Student: The target is a ClpA/ClpB AAA lid domain-containing protein from Pentapetalae: MKSSSSHKAIDLVDEACANVRVQLNSQPEEIDNLERKRMQLEVDLHALDKENDKASKARLVEARKELDDLRDKLQPLMMKYIMEKERIDEIGRLKQKREEEVESAIQAA

The starting nanobody, numbered sequentially along its chain, is: QVQLVESGGGLVQPGRSLRLSCAASGYSLSTLILAWYRQAPGKQRELVASITTRGKPEYADSVKGRFTISRDNGKNTVYLQMNSLKPEDTAVYYCNVFGSDYWGQGTQVTVSS

The two are predicted to dock like this:
Amino acid sequence: MKSSSSHKAIDLVDEACANVRVQLNSQPEEIDNLERKRMQLEVDLHALDKENDKASKARLVEARKELDDLRDKLQPLMMKYIMEKERIDEIGRLKQKREEEVESAIQAA
Amino acid sequence: QVQLVESGGGLVQPGRSLRLSCAASGYSLSTLILAWYRQAPGKQRELVASITTRGKPEYADSVKGRFTISRDNGKNTVYLQMNSLKPEDTAVYYCNVFGSDYWGQGTQVTVSS
Repeated sequence: MKSSSSHKAIDLVDEACANVRVQLNSQPEEIDNLERKRMQLEVDLHALDKENDKASKARLVEARKELDDLRDKLQPLMMKYIMEKERIDEIGRLKQKREEEVESAIQAA
Repeated sequence: QVQLVESGGGLVQPGRSLRLSCAASGYSLSTLILAWYRQAPGKQRELVASITTRGKPEYADSVKGRFTISRDNGKNTVYLQMNSLKPEDTAVYYCNVFGSDYWGQGTQVTVSS
């Protein structure tokens, strides 16, 4: 079972972002571009969250909104990609099974 | 790593409803996109639904209109309301941090007369 994040909730967020990138790394260019933008915004948000001046707080609000908008855009694209990949994988598995059945029938004949 | 625990599965007749819960401990779910997957015997695990931090849901076509994903950040919990259940919905249901390798242990749902 598993390793947990070594340092609380913040480590988990970073881990989740890294895992999302790795899990989807052969995905369409559109998703890849949006994922890179999402990761940049998360870095920006973490940096801005540490500041307490007026400009940083205003940028924090804007960055959070941009991040939420990006997540809303990414979700349906990722969902569609994952479901299509699941379908392609299933087709490949069925083709391999059919080829094995044909090979067995040839050998039996 | 988040500890996710699914519950609410069981044996029900076709046409009935179940509500699954997934509670997290050790980390707040409020900043995460969350998902439900399912795996029927002899099949690969398939994505069922996801929900953003702002509560926007997406569904697989096979469950759209029958299932509702929701979240309660105050209880650190995500839910799957499953209505009009069919035998084809029989599977182990897993909670997941969307796009990641963080999974719960699963809860069995069996729809049978």

Tutor: All structures and changes in binding here are computed, and none is measured.

Student: What do Arg54Lys and Tyr59Phe do in the binder's CDR2? Arg54 packs against the target's Asp68 and forms salt bridges with Asp69 and Asp72, while Tyr59 grazes Met79.

Tutor: The design ranks worse, with no reliable pose. Lysine keeps the charge but may not span the aspartates as arginine's broad guanidinium group does. Tyr59Phe could also contribute.

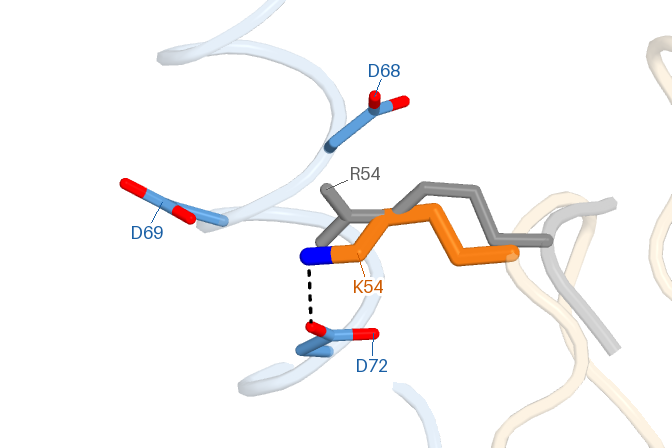
Arg54Lys beside the target's Asp68, Asp69 and Asp72, with the old side chain gray, the new one orange and target residues blue. Only one of the repeated predictions is pictured each time, with dashes for its possible hydrogen bonds; the description keeps to bonds found in a majority of the models.

Student: And Leu32Phe with Ile33Val, in CDR1? Leu32 brushes the target's Leu12, and Ile33 rests against its Arg71.

Tutor: The modelled interface deteriorates, and the binder's placement becomes uncertain. Valine may fall short of Arg71, or phenylalanine may crowd the loop. The starting design remains the parent.

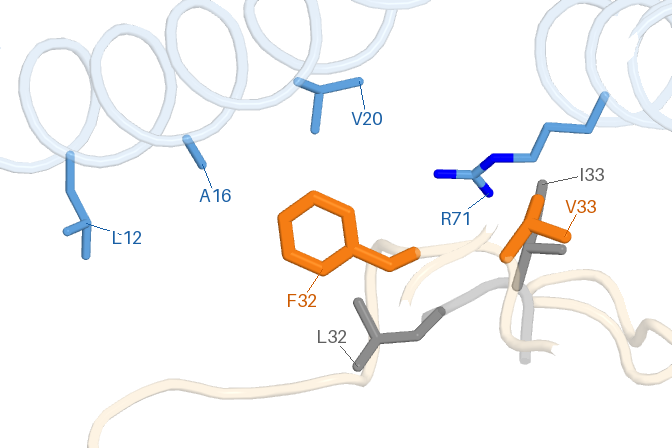
Ile33Val and Leu32Phe, with the target's Leu12 and Arg71.

Student: In CDR3, Gly99 makes a backbone hydrogen bond with the target's Val20, and Ser100 lightly touches Asn19 and Val20. What about Gly99Met with Ser100Tyr?

Tutor: The ranking is essentially unchanged, so the parent stays. Met99 packs against the target's Met78, Tyr100 grazes Asn19, and CDR2 gains contacts with Asp68 and Arg71. Losing the Val20 bond and the packing on Leu12 may cancel those gains.

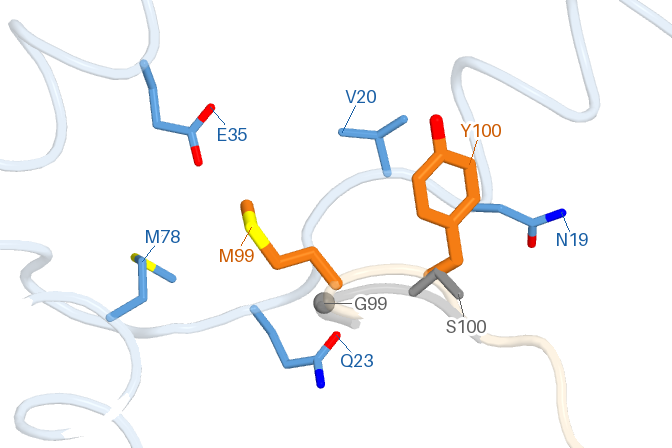
Gly99Met and Ser100Tyr, with the target's Asn19, Val20 and Met78.

Student: How do Thr31Arg and Asp101Glu fare? The binder's Thr31 only skims the target's Arg71, as Asp101 does Asn19.

Tutor: About level with the parent, which is kept. Arg31 puts a positive charge near Arg71, Ile33 loses its packing there, and Glu101 finds no lasting partner. The contacts don't explain why this costs so little.

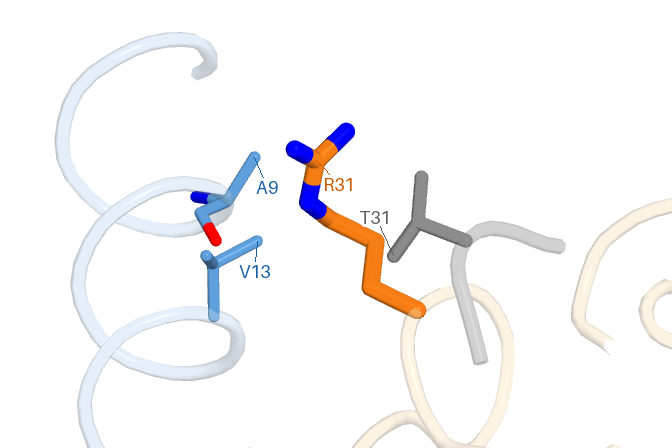
Thr31Arg, with the target's Ala9 and Val13.

Student: What about Phe98Leu with Gly99Phe? Phe98 lies against the target's Met78 and Ile82, and Gly99 has its backbone bond to Val20.

Tutor: The modelled interface improves, and this becomes the parent. Leu98 keeps both contacts, while Phe99 covers the target's Met78, Tyr81 and Ile82. Elsewhere, the binder's Leu47 picks up Met83 and Thr53 picks up Arg71. Fuller burial of a hydrophobic patch is a plausible reason, though neither mutation can be credited alone.

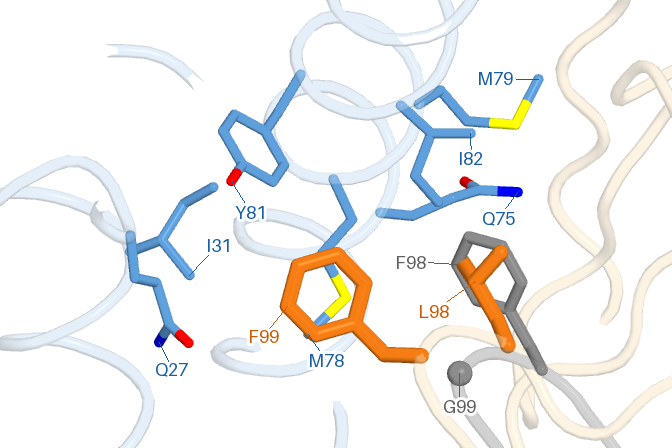
Gly99Phe and Phe98Leu, with the target's Met78, Tyr81 and Ile82.

Student: And Ile51Ser with Arg54Tyr? Ile51 has only a glancing contact with the target's Gln75, and Arg54 still engages the aspartates.

Tutor: This ranks far worse, and no dependable pose emerges. Tyrosine cannot form salt bridges, and serine may remove hydrophobic support from beneath CDR2.

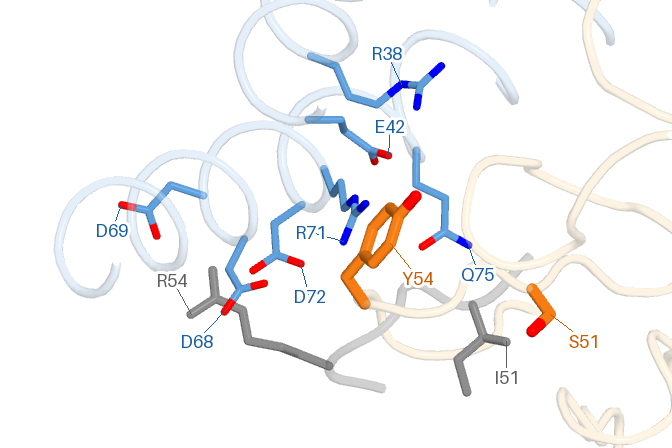
Arg54Tyr and Ile51Ser, with the target's Asp68, Asp69, Asp72 and Gln75.

Student: Thr52 hydrogen-bonds to the target's Asp72 and packs against Gln75, next to Arg54's salt bridges. What comes of Thr52Val with Arg54His?

Tutor: The modelled interface deteriorates sharply, leaving the pose unresolved. Valine lacks threonine's hydroxyl, and histidine is shorter than arginine and mostly neutral, so the acidic patch probably loses its partners.

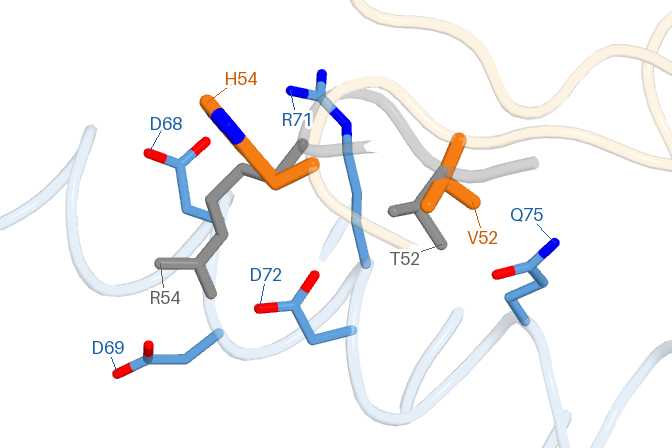
Arg54His and Thr52Val, with the target's Asp69, Asp72 and Gln75.

Student: What does Glu58Leu do by itself? Glu58, in CDR2, leans on the target's Gln75 and Met79.

Tutor: It ranks better and is carried forward. Leu58 packs against both and against Pro76 too. Proline and methionine offer a carboxylate no charged partner, so a nonpolar side chain likely covers them at a lower cost in shed water.

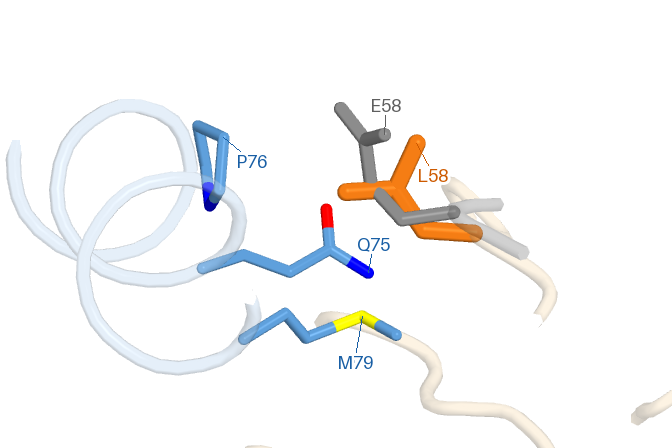
Glu58Leu, with the target's Gln75, Pro76 and Met79.

Student: How about Thr52Ile with Thr53Ser? In this parent, Thr52 packs against the target's Gln75, while Thr53 hydrogen-bonds to Asp68 and rests on Arg71.

Tutor: The design ranks much worse. The pose shifts: Ile52 presses on Asp72 and Gln75, Ser53 bonds to Arg71 instead of Asp68, and Ile33 leaves Arg71. A bulkier, nonpolar group against an aspartate may displace the loop, though the serine could share the blame.

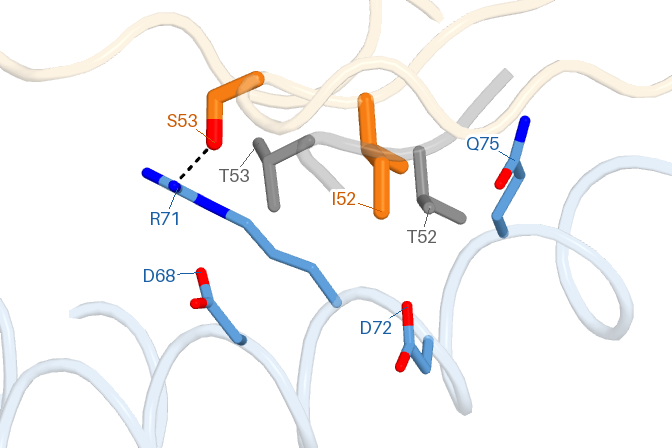
Thr52Ile and Thr53Ser, with the target's Asp68, Arg71, Asp72 and Gln75.

Student: And Thr31Gly with Arg54Pro? The binder's Thr31 now has a backbone hydrogen bond with the target's Arg71, and Arg54 has its salt bridges.

Tutor: There is a large deterioration in the modelled interface. Gly31 keeps the backbone bond, but Pro54 merely brushes Asp72. Thr53 loses Asp68 and Arg71, and the binder's Gln44 stops packing on Glu86. Proline removes the charge and constrains the backbone, which probably disrupts the loop's fit.

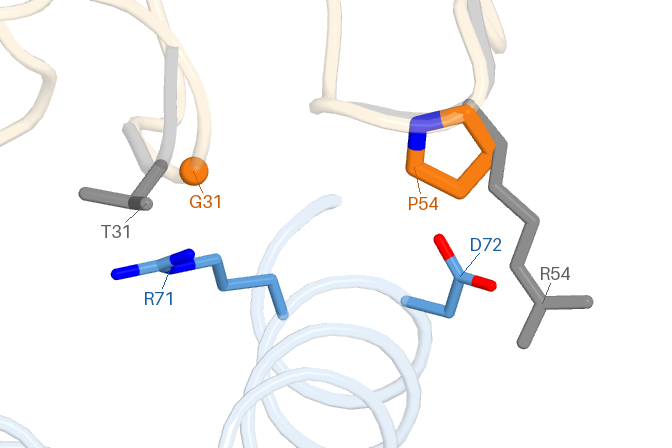
Arg54Pro and Thr31Gly, with the target's Arg71 and Asp72, the old binder overlaid on the new pose.

Student: What happens with Ile33Leu and Phe99Gly? Ile33 touches the target's Arg71 and Gln75, and Phe99 lies against its Ile31, Met78, Tyr81 and Ile82.

Tutor: The ranking hardly moves, and the parent stays. Leu33 retains Arg71, while Gly99 only grazes Ile82. The contacts don't account for this tolerance. Phe99 may matter less than its packing suggests, or Leu33 may compensate.

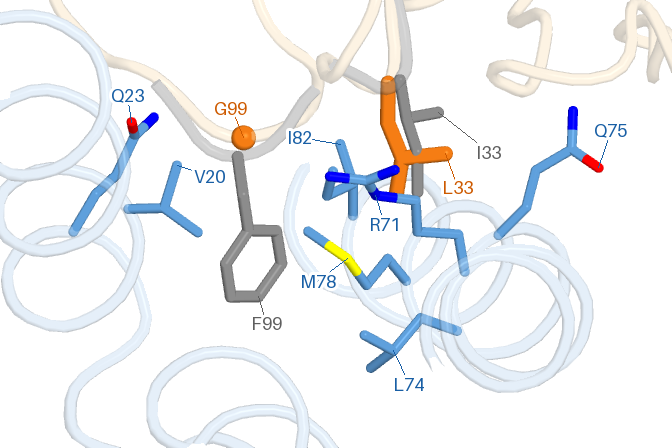
Phe99Gly and Ile33Leu, with the target's Arg71, Gln75, Met78 and Ile82, the old binder overlaid on the new pose.

Student: And Leu32Asn alone? Leu32 has no persistent contact with the target in this parent.

Tutor: It ranks worse. Asn32 just reaches the target's Arg71, and Gln44 loses its packing on Glu86. Those changes explain little, so leucine may help by shaping CDR1, which would also fit the earlier result with phenylalanine.

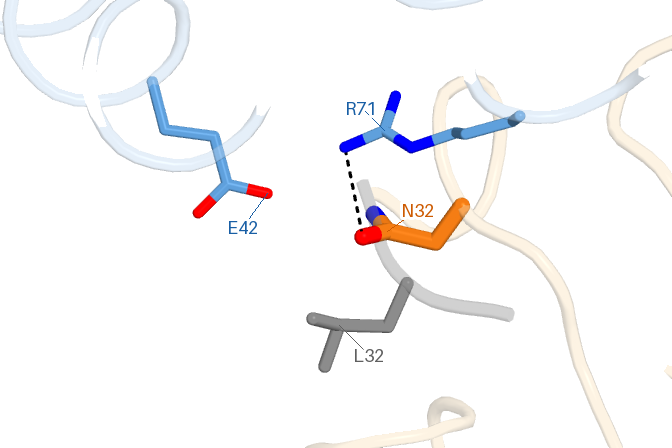
Leu32Asn, with the target's Glu42 and Arg71.

Student: What about Arg54Tyr with Tyr59Arg? Arg54 meets the aspartates, while Tyr59 skims the target's Met79.

Tutor: The modelled interface deteriorates badly, with no trustworthy pose. An arginine at 59 does not make up for the one removed. Both designs containing Arg54Tyr rank far worse, which points to the lost salt bridges.

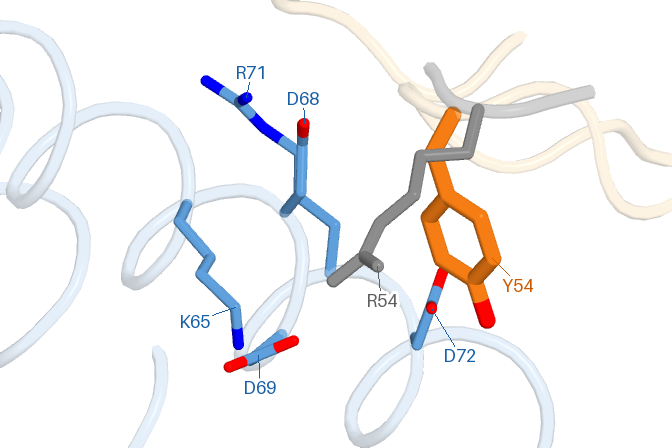
Arg54Tyr, with the target's Asp68, Asp69 and Asp72, the variant overlaid on the earlier design's pose.

Student: Leu58 covers the target's Gln75, Pro76 and Met79, and Leu98 covers Met78 and Ile82. How do Leu58Lys and Leu98Ile fare?

Tutor: Together they rank far worse, and the binder cannot be placed with confidence. Lysine returns a charge to a largely nonpolar spot, and isoleucine's branching near the backbone may fit poorly. Either could be responsible.

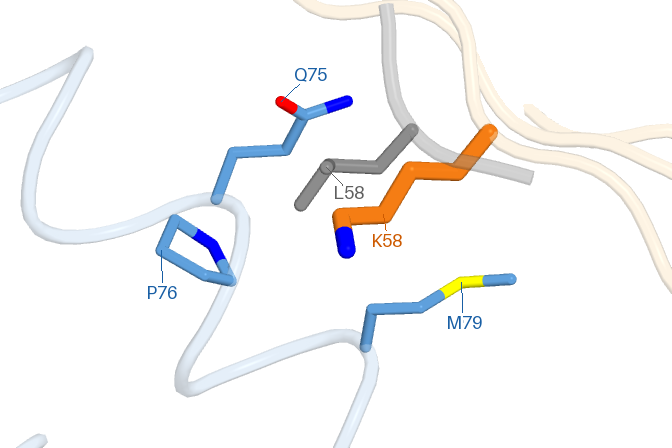
Leu58Lys, with the target's Gln75, Pro76 and Met79.

Student: And Pro57Asn with Tyr59Val? Pro57 brushes the target's Gln75, as Tyr59 does Met79.

Tutor: The modelled interface holds steady, and the parent is retained. Both new residues keep those faint contacts, and the binder's Lys56 gains a hydrogen bond to the backbone of Asp72. These positions seem peripheral enough to accept different side chains.

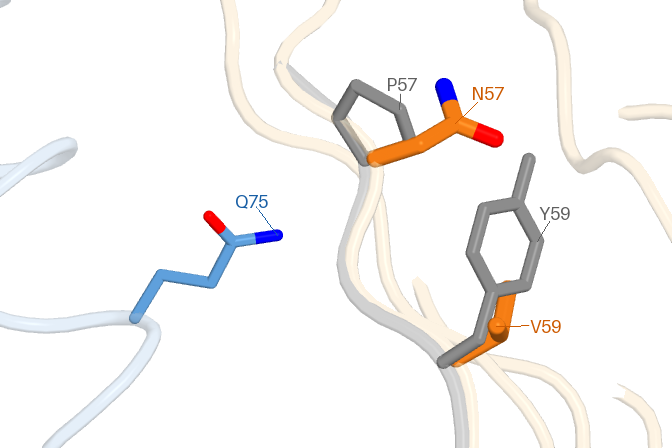
Tyr59Val and Pro57Asn, with the target's Gln75, the old binder overlaid on the new pose.

Student: What do Leu34Met and Pro57Ala do? Leu34, in CDR1, makes no regular target contact, and Pro57 grazes Gln75.

Tutor: The design ranks better and becomes the parent. Met34 stays off the target, Ala57 still grazes Gln75, and Lys56 bonds to the backbone of Asp72. That bond also appears in the preceding design without benefit, so the contacts leave the gain unexplained. Internal repacking or a freer CDR2 may contribute.

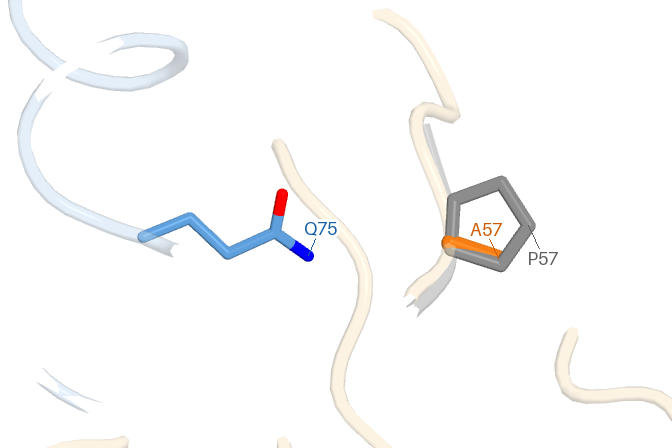
Pro57Ala, with the target's Gln75.

Student: Which design is best overall?

Tutor: That one, carrying Leu34Met, Pro57Ala, Glu58Leu, Phe98Leu and Gly99Phe. It ranks far better than the start, with a confidently predicted interface. Its sequence is: QVQLVESGGGLVQPGRSLRLSCAASGYSLSTLIMAWYRQAPGKQRELVASITTRGKALYADSVKGRFTISRDNGKNTVYLQMNSLKPEDTAVYYCNVLFSDYWGQGTQVTVSS

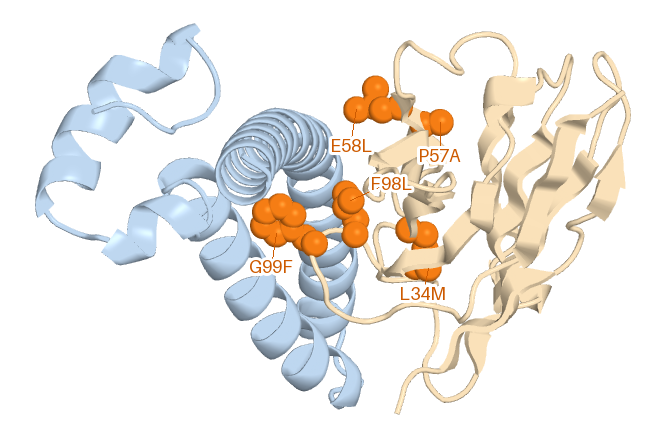
The whole final complex, with the target pale blue, the binder pale orange and side chains that differ from the start as orange spheres.

Student: What does this target want from a binder?

Tutor: The predictions favor matching a helical surface that runs from charged to hydrophobic. Against the target's Asp68, Asp69 and Asp72, they favor arginine at binder position 54 and small hydrogen-bonding threonines at 52 and 53. Every design replacing one of these ranks worse, although each includes another mutation. The binder's Ser50 and Lys56 bond with Gln75, and isoleucine or leucine at 33 rests on Arg71.

Further along, they favor leucine at 58 over the target's Pro76 and Met79, the clearest gain from a single mutation. Leu98 and Phe99 cover Met78 and Ile82, though the phenylalanine appears dispensable alongside Leu33. The binder's framework contributes too: Tyr37 packs on Ile82, Leu47 covers Met79, Ile82 and Met83, and Gln44 bonds to the backbone of Glu86.

The predictions argue against replacing Arg54, even with lysine, and against a nonpolar residue at 52 or a charge at 58. They also favor keeping Leu32, despite its lack of steady contact with the target.